Side-chain swaps in a nanobody against NAD(P)H-quinone oxidoreductase subunit O

Picture a tryptophan on a beta strand, offering its broad ring to whatever comes near. Around it lie a tyrosine, a lysine, a hydrophobic patch and a loop rich in aspartates. This is our site on NAD(P)H-quinone oxidoreductase subunit O from Prochlorococcus marinus, and the binder is a nanobody of 125 residues.

Here is the target: MTDSIPKKPFKKGSLVFVDRENYIKSIEALASDDDLPNYVFEGPGEILSVKDEYAQVRWRRPVPDVWLKLDQLKEYTQ

And here is the starting nanobody: EVQLLESGGGEVQPGGSLRLSCAASGFTFSDYWMSWYRQAPGKQREWVSTILSPGSALYAESVKGRFTISRDNAKNTLYLQMSSLRAEDTAVYYCAKSKRGSFVAPDDEDSYSYWGQGTLVTVKP

Backbone model:
């Protein structure tokens, strides 16, 4: 499908959400026992740290911080 | 049917080393992040370490620098190499399979769909 498009690197403080279209095509979605909670698709989440291909994200809800793959994230602009 | 079978526990002197193994079956092993937990007598089960990919790992502060998590996807096996063992490391160690290939929340026990039966590690006083 579409090759990766150059984008601004995500860093601590970046606001993000999980891109539903990219997620549902991913190996991770196909292998998952259940769906992700809706709040990750709605956003925003704030990146707390980045490690290898993952980012730790905090959501504006009383839920645990979670690590998500960087390639599943899009910049939250609204 | 998912199965997780831990092994490699035993008695060891302080400062010693052990390598735990968790043989996995019944699911596509490489697709899921996995963790080790432990439970000391009279305490709640606590997170020890999580492997996200062959080179990516997270550790509880109490074990950083002493424990190394790894996996062999060809053998469907998760490992925990423990060194510089201390009396407070005495516990039953559990292997746990996540519910998802992403969305890693290692401290949240609700993130895991299957648990092994455990293997006992005893560090002598």
């Amino acid at each position: 499908m579409t090759d990766s498009i150059p984008k601004k690197p995500f860093k601590k403080g970046s606001l993000v959400f999980v891109d539903r279209e990219n997620y549902i095509k991913s190996i991770e979605a196909l292998a998952s026992d259940d769906d992700l909670p809706n709040y990750v698709f709605e956003g925003p989440g704030e990146i707390l740290s980045v490690k290898d291909e993952y980012a730790q994200v905090r959501w504006r809800r009383p839920v645990p911080d979670v690590w998500l793959k960087l390639d599943q994230l899009k910049e939250y602009t609204q | 049917e998912v199965q997780l079978l831990e092994s490699g526990g035993g008695e060891v002197q302080p400062g010693g080393s052990l390598r735990l193994s968790c043989a996995a079956s019944g699911f596509t092993f490489s697709d899921y992040w996995m963790s080790w937990y432990r439970q000391a007598p009279g305490k709640q089960r606590e997170w020890v370490s999580t492997i996200l990919s062959p080179g990516s790992a997270l550790y509880a502060e109490s074990v950083k620098g002493r424990f190394t998590i790894s996996r062999d996807n060809a053998k469907n096996t998760l490992y925990l190499q423990m060194s510089s063992l201390r009396a407070e490391d005495t516990a039953v160690y559990y292997c746990a399979k996540s519910k998802r290939g992403s969305f890693v929340a290692p401290d949240d026990e609700d993130s895991y769909s299957y648990w092994g039966q455990g293997t006992l590690v005893t560090v002598k006083p």

Every structure and every effect on binding here comes from a computer prediction of the interface, and none is measured. Numbering runs sequentially along each chain, with no antibody scheme. Each round alters the best design so far, which we call the incumbent.

We begin with K97Y. The binder's Lys97, in CDR3, forms a salt bridge with the target's Asp33. Against the incumbent, K97Y is predicted to leave the nanobody a poorer binder, and we set it aside. The variant has no reliable placement on the target. Lost charge may matter, or the ring may simply fit badly.

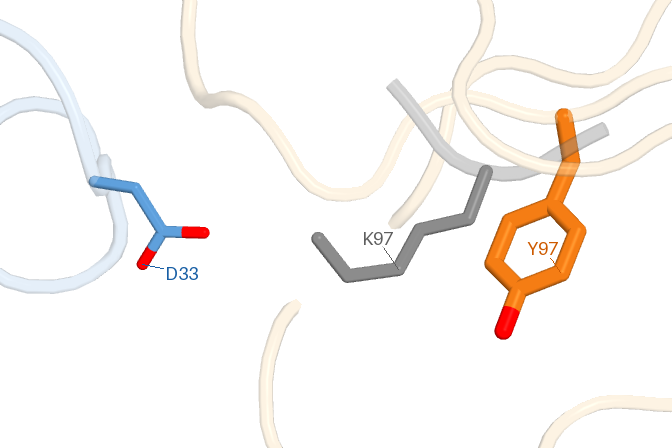
K97Y beside the target's Asp33, with the old side chain gray, the new one orange and target residues blue, as in all the close-ups. Throughout, dashed lines are the polar contacts of just the one model drawn; only those that persist from model to model count as bonds in the text.

Next is L58E, in CDR2, where the leucine rests on the target's tryptophan, Trp67. This variant's engagement with the target likely fades sharply, so the starting design stays. No dependable pose emerges. Plausibly, with the rest of the binder as it stands, a carboxylate cannot make up for lost hydrophobic contact.

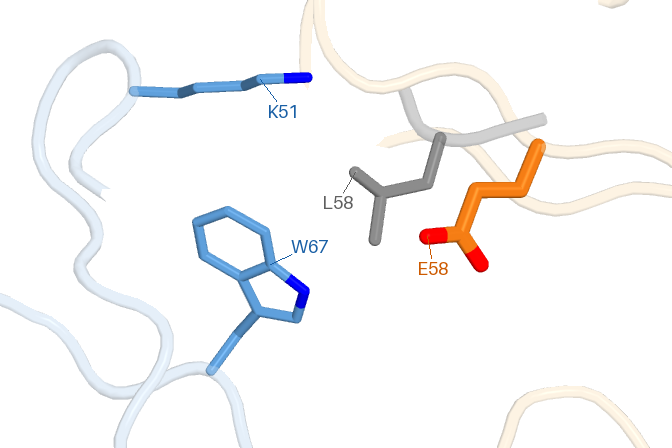
L58E with the target's Lys51 and Trp67.

Round three is A57W/G101R/S102K/V104W. Ala57 in CDR2 grazes the target's Lys51. In CDR3, Gly101 brushes the target's Glu28 and Ser32, Ser102 leans on Glu28, and Val104 lies against Trp67 and pairs with its backbone. According to the structural model, these swaps greatly decrease binding, and we drop them. The pose is uncertain. Crowding by larger side chains is a reasonable guess, but we cannot blame any one.

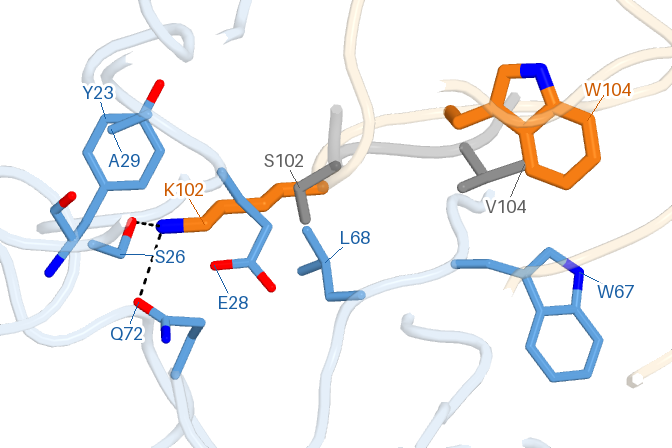
S102K/V104W among target residues including Tyr23, Glu28, Trp67 and Leu68.

Now take D31L/L58F. Asp31 in CDR1 sits against the target's Ala31, and Leu58 against its Trp67. The pair is predicted to make a far better binder, which becomes the incumbent. Leu31 reaches Ile27 on a target helix, and Phe58 stays on Trp67. The binder's Trp33 settles onto the target's Tyr54 and Trp67, and its Gly101 backbone hydrogen-bonds to Tyr54, though its Val104 stops pressing on Trp67. Better hydrophobic matching probably helps, with the credit undivided between the swaps.

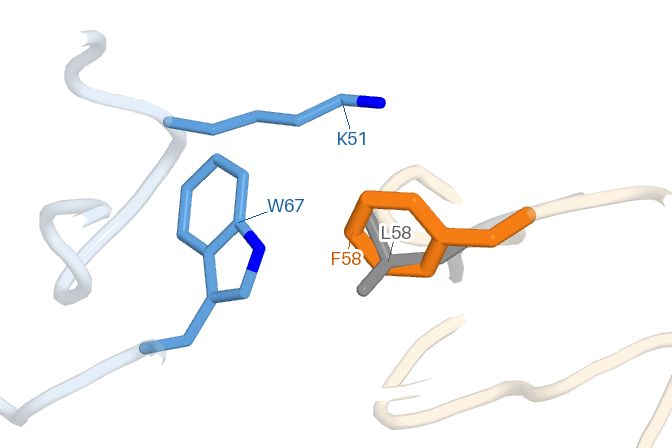
L58F with the target's Lys51 and Trp67.

Round five, P54T, replaces a CDR2 proline that has no steady contact with the target. The variant's engagement likely fades, and the incumbent holds. Thr54 only skims the target's Asp52, Glu53 and Tyr54. Other contacts appear, including a hydrogen bond from the binder's Ser53 to that tyrosine, so the contacts do not explain the decline.

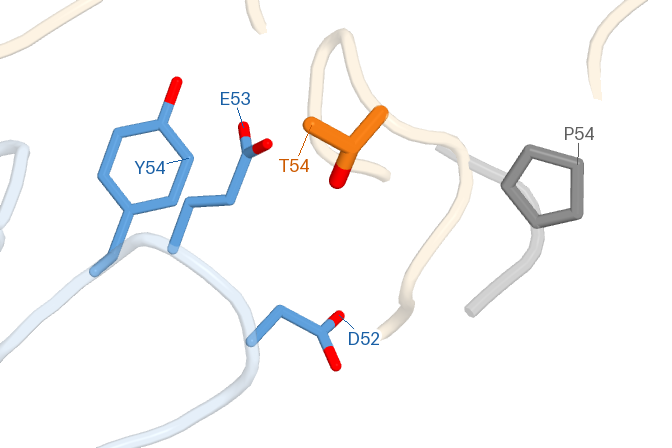
P54T near the target's Asp52, Glu53 and Tyr54, with the old binder laid onto the new pose.

W33F/P54T combines that proline swap with one in CDR1, where Trp33 lies against the target's Tyr54 and Trp67. According to the model, the pair leaves binding about where it is, and we keep the incumbent. Phe33 meets the same rings, while Thr54 now touches and hydrogen-bonds to the target's Asp52. Since P54T alone does worse, W33F appears to offset its cost, perhaps by giving CDR2 room to settle.

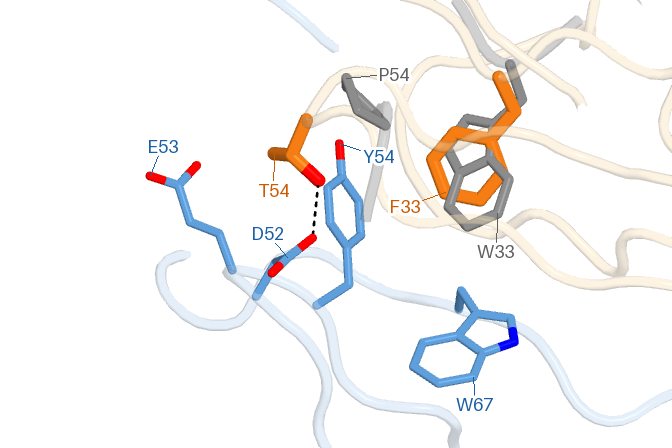
W33F/P54T with the target's Asp52, Glu53, Tyr54 and Trp67.

Round seven is W33F/S53T/P54T/F58E. Trp33 and Pro54 start as before, Ser53 grazes the target's Asp52, and Phe58 rests on its Trp67. Against the incumbent, this is predicted to be a better binder, and all four swaps carry forward. Phe33 keeps its aromatic partners. Thr53 hydrogen-bonds to the target's Tyr54 and Thr54 to its Asp52, each also fitting against its partner. Glu58 lies along Trp67 and forms a salt bridge with the target's Lys51.

Remember that this same glutamate fares badly in round two. Its value seems to depend on its surroundings, and a reshaped CDR2 may let it reach the lysine. We cannot separate its share from that of S53T.

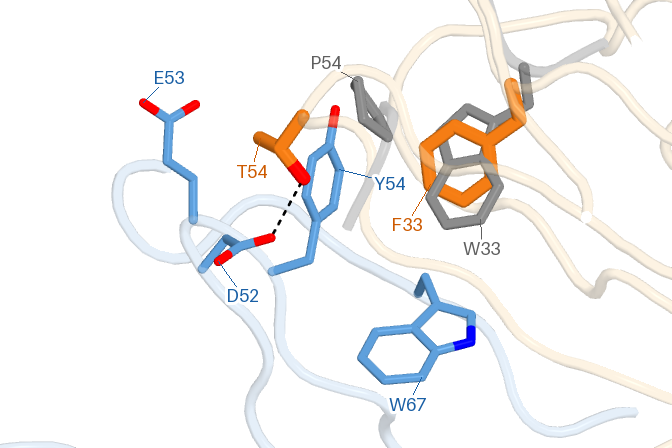
The W33F/P54T part of this round, with the target's Asp52, Glu53, Tyr54 and Trp67.

Consider L31N/D108N. Leu31 contacts the target's Ile27, and Asp108 in CDR3 contacts its Pro64. This variant's engagement likely weakens, so neither swap stays. Asn108 still meets the proline, but Asn31 hardly reaches Ile27 or Ala31. Lost hydrophobic contact with the helix is the natural suspect, although the pair does not isolate it.

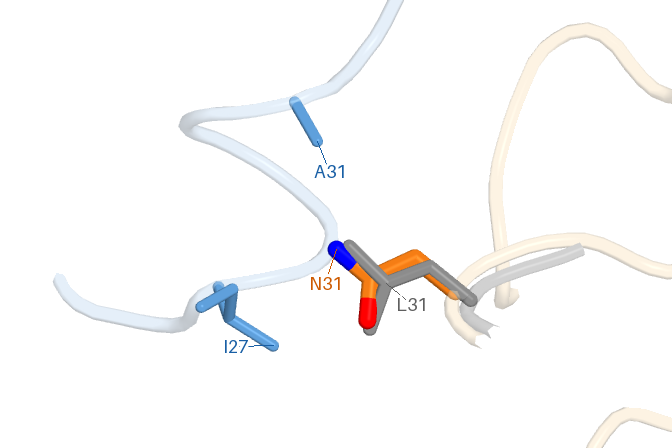
L31N with the target's Ile27 and Ala31.

P106I changes a CDR3 proline that sits on the target's Trp67. According to the structural model, it increases binding, and we have a new incumbent. Ile106 keeps the tryptophan contact, and its neighbour Ala105 now rests on the target's Pro64. Isoleucine may preserve the nonpolar surface while freeing the backbone to fit more closely.

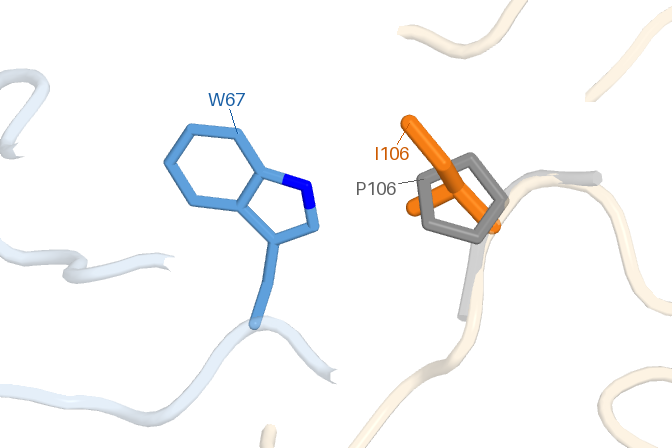
P106I beside the target's Trp67.

Round ten is L52F, at a CDR2 leucine touching the target's Tyr54 and Trp67. The swap is predicted to leave the binder essentially unchanged, and the leucine stays. Phe52 also reaches the target's Lys51, but the binder loses the backbone hydrogen bond from Ala57 to that lysine, along with the Lys97 salt bridge. Gains and losses may cancel.

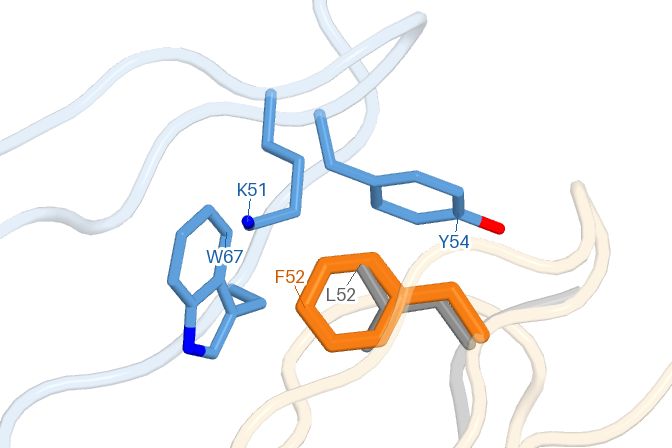
L52F with the target's Lys51, Tyr54 and Trp67.

With D108Y we return to Asp108, which now only brushes the target's Pro64. The variant's engagement likely remains steady, and it is not adopted. Tyr108 lies against the proline, while the binder's Lys97 and Ser113 lose their bonds to the target's Asp33. The added surface seems to buy nothing overall.

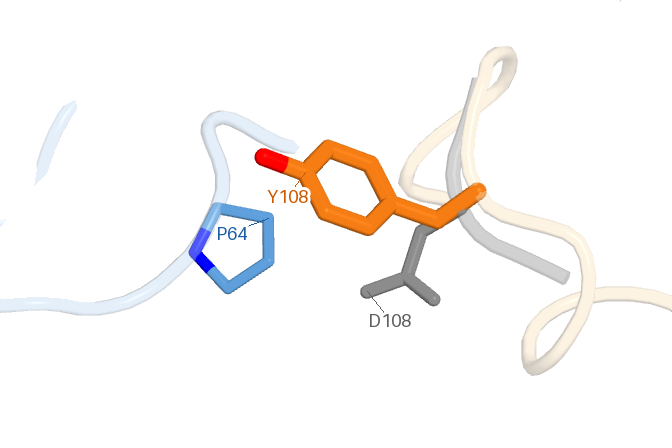
D108Y beside the target's Pro64.

Then comes L31R/S56A/A57T/D108Y. Leu31 touches the target's Ile27 and Asp108 skims its Pro64. In CDR2, Ser56 leans on the target's Lys51 and hydrogen-bonds to its Asp52, and the Ala57 backbone bonds to Lys51. In the model, the set leaves binding largely unaffected, so the incumbent stands. Ala56 gives up the bond to Asp52, Thr57 keeps the backbone bond, and Tyr108 meets Pro64. Arg31 still rests on Ile27, perhaps using its aliphatic stem as leucine would.

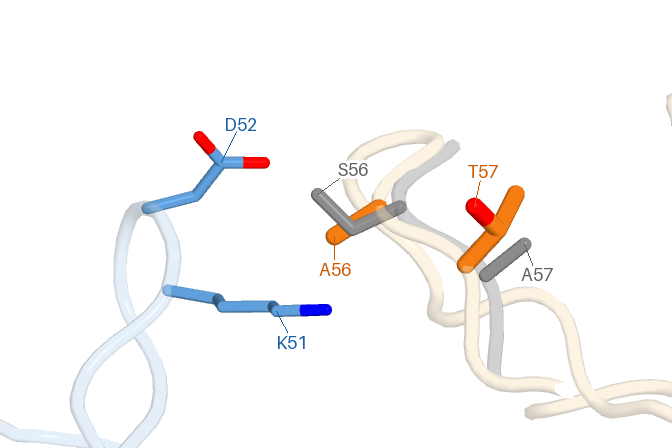
S56A/A57T with the target's Lys51 and Asp52.

Round thirteen, A105N, alters the CDR3 alanine lying on the target's Pro64. Against the incumbent, we get a predicted poorer binder, and keep alanine. Asn105 still touches the proline, while Lys97 and Ser113 let go of the target's Asp33. Those losses also accompany D108Y without a net cost, so a polar amide against a nonpolar ring may be the better explanation.

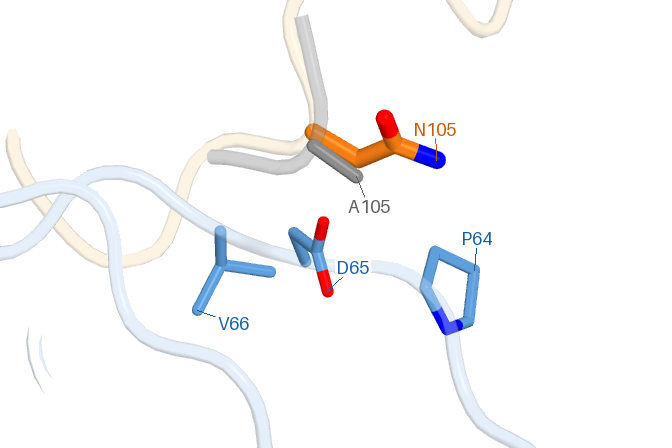
A105N with the target's Pro64, Asp65 and Val66.

Now F103Y. In CDR3, Phe103 nestles among the target's Leu36, Pro37, Val40, Val66 and Leu68, and pairs backbones with Trp67. The variant's engagement likely holds level, and phenylalanine stays. Tyr103 keeps all of this and adds a hydrogen bond to the target's Tyr39, which may only repay the cost of taking a hydroxyl out of water.

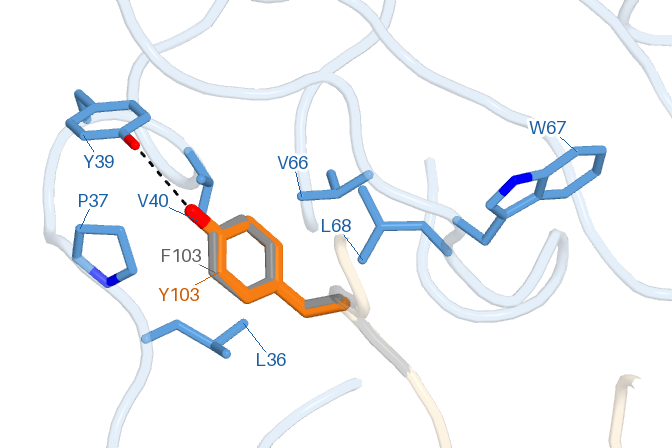
F103Y amid the target's Leu36, Pro37, Tyr39, Val40, Val66, Trp67 and Leu68.

Round fifteen is Y32Q/R100V/S102E/I106L. Tyr32 in CDR1 touches the target's Ala31 and bonds to its backbone. Arg100 in CDR3 lies on the target's Ser32 and Leu36 and pairs with its Asp34. Ser102 sits against the target's Glu28, bonding to its Gln72 and Lys69 backbone, and Ile106 covers Trp67. According to the model, binding decreases greatly, and we discard the set.

Gln32 scarcely reaches Ala31, Val100 has no salt bridge, and Leu106 stays on Trp67. Glu102 gains contacts but puts negative charge beside Glu28. Repulsion and lost polar bonds could both contribute.

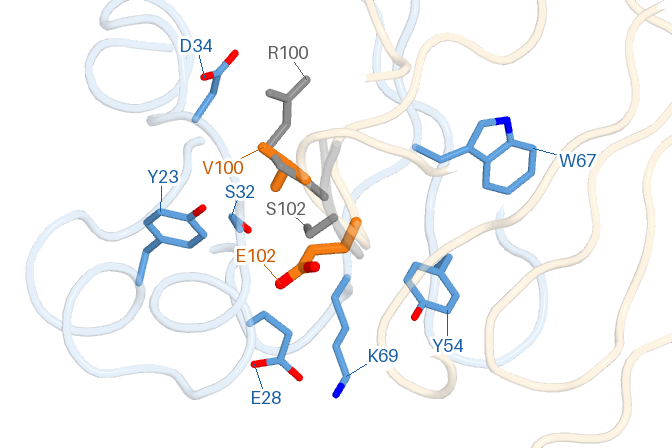
S102E/R100V with target residues including Glu28, Ser32, Asp34 and Lys69.

S113R replaces a CDR3 serine that hydrogen-bonds to the target's Asp33. It is predicted to leave a slightly poorer binder, so serine remains. Arg113 forms salt bridges with the target's Asp33 and Asp34, but the binder's Lys97 loses its own. The arginine may be competing for an aspartate that already has a partner.

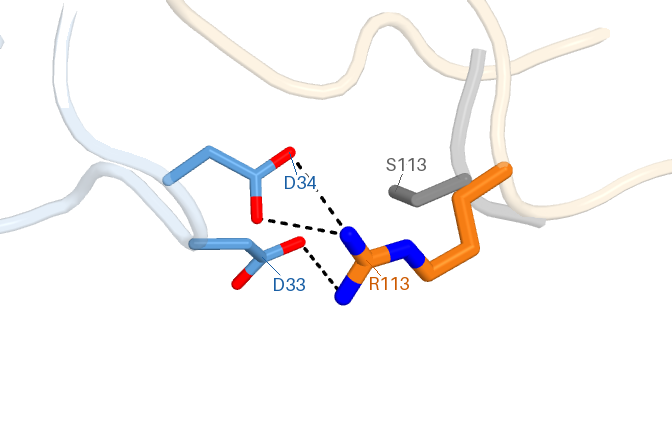
S113R with the target's Asp33 and Asp34.

Take S56Y/K97Y/S102E/S113K. Ser56 contacts the target's Lys51 and Asp52, Lys97 and Ser113 share its Asp33, and Ser102 meets its Glu28, Lys69 and Gln72. This variant's engagement likely falls steeply, and the incumbent stays. There is no trustworthy pose to inspect. K97Y is unfavorable alone in the starting design, and Glu102 may again repel Glu28, but neither is isolated here.

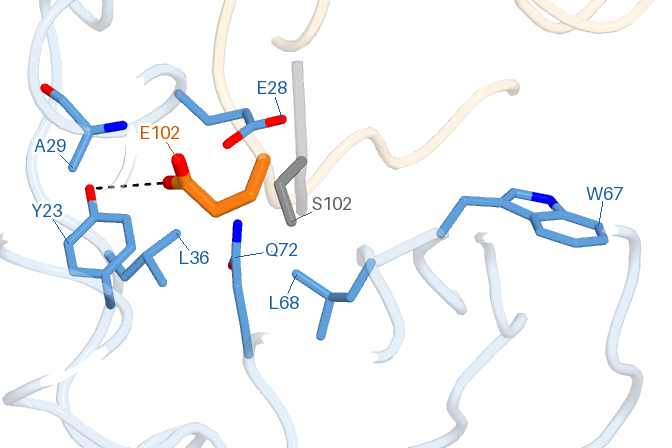
S102E among target residues including Tyr23, Glu28, Leu68 and Gln72.

Round eighteen is L31R/L52M/G101L/S111D. Leu31 touches the target's Ile27, Leu52 touches its Tyr54 and Trp67, and the Gly101 backbone bonds to that tyrosine. Ser111 in CDR3 has no lasting contact. According to the structural model, the set decreases binding, and it is not kept. Arg31 now just grazes Ile27, Met52 keeps the leucine's partners, and Asp111 finds no steady partner. Leu101 retains its bond and presses on the target's Glu28 and Ala31. Losing glycine's flexibility may strain the loop, though the contacts do not settle the cause.

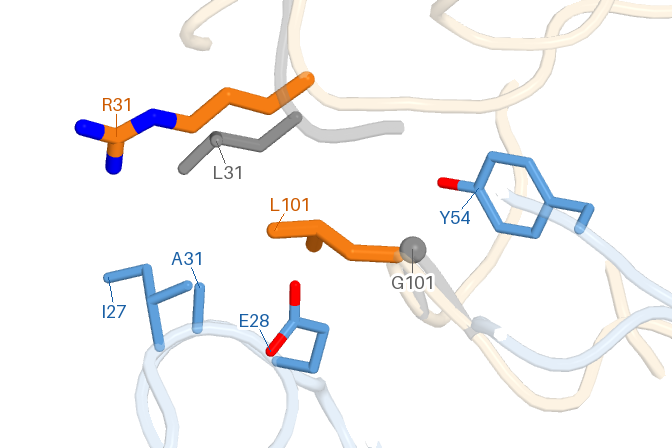
G101L/L31R with the target's Ile27, Glu28, Ala31 and Tyr54.

The best design overall is therefore the incumbent from round nine, carrying D31L/W33F/S53T/P54T/L58E/P106I. It is predicted to bind far better than the start, and its interface is modelled with confidence.

Here is its sequence: EVQLLESGGGEVQPGGSLRLSCAASGFTFSLYFMSWYRQAPGKQREWVSTILTTGSAEYAESVKGRFTISRDNAKNTLYLQMSSLRAEDTAVYYCAKSKRGSFVAIDDEDSYSYWGQGTLVTVKP

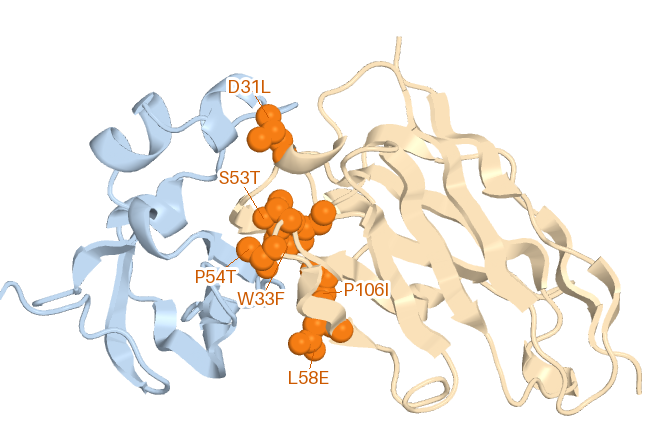
The whole final complex, with the target pale blue, the binder pale orange and side chains that differ from the start as orange spheres.

So what does this target want? The predictions favor nonpolar cover for its Trp67 and Tyr54, supplied by the binder's Phe33, Leu52 and Ile106. They favor an aromatic ring at binder position 103, phenylalanine or tyrosine, in the hydrophobic patch, with the backbone there paired to Trp67. The binder's Leu31 suits the target's Ile27, and its small Ala105 suits Pro64.

Around that core, the favored design matches polar groups. Its Thr53, Thr54 and Glu58, which arrive as a set with Phe33, meet the target's Tyr54, Asp52 and Lys51. Its Tyr32 holds the target's Ala31, and its Lys97, Lys99, Arg100 and Ser113 serve the aspartate loop.

On the binder, the predictions argue against tyrosine at 97, asparagine at 105 and, mildly, arginine at 113. Bulk or charge at 101 and 102 also looks unwelcome, though only combined swaps tell us so. And they caution against installing Thr54 or Glu58 alone, since each is favored only in company.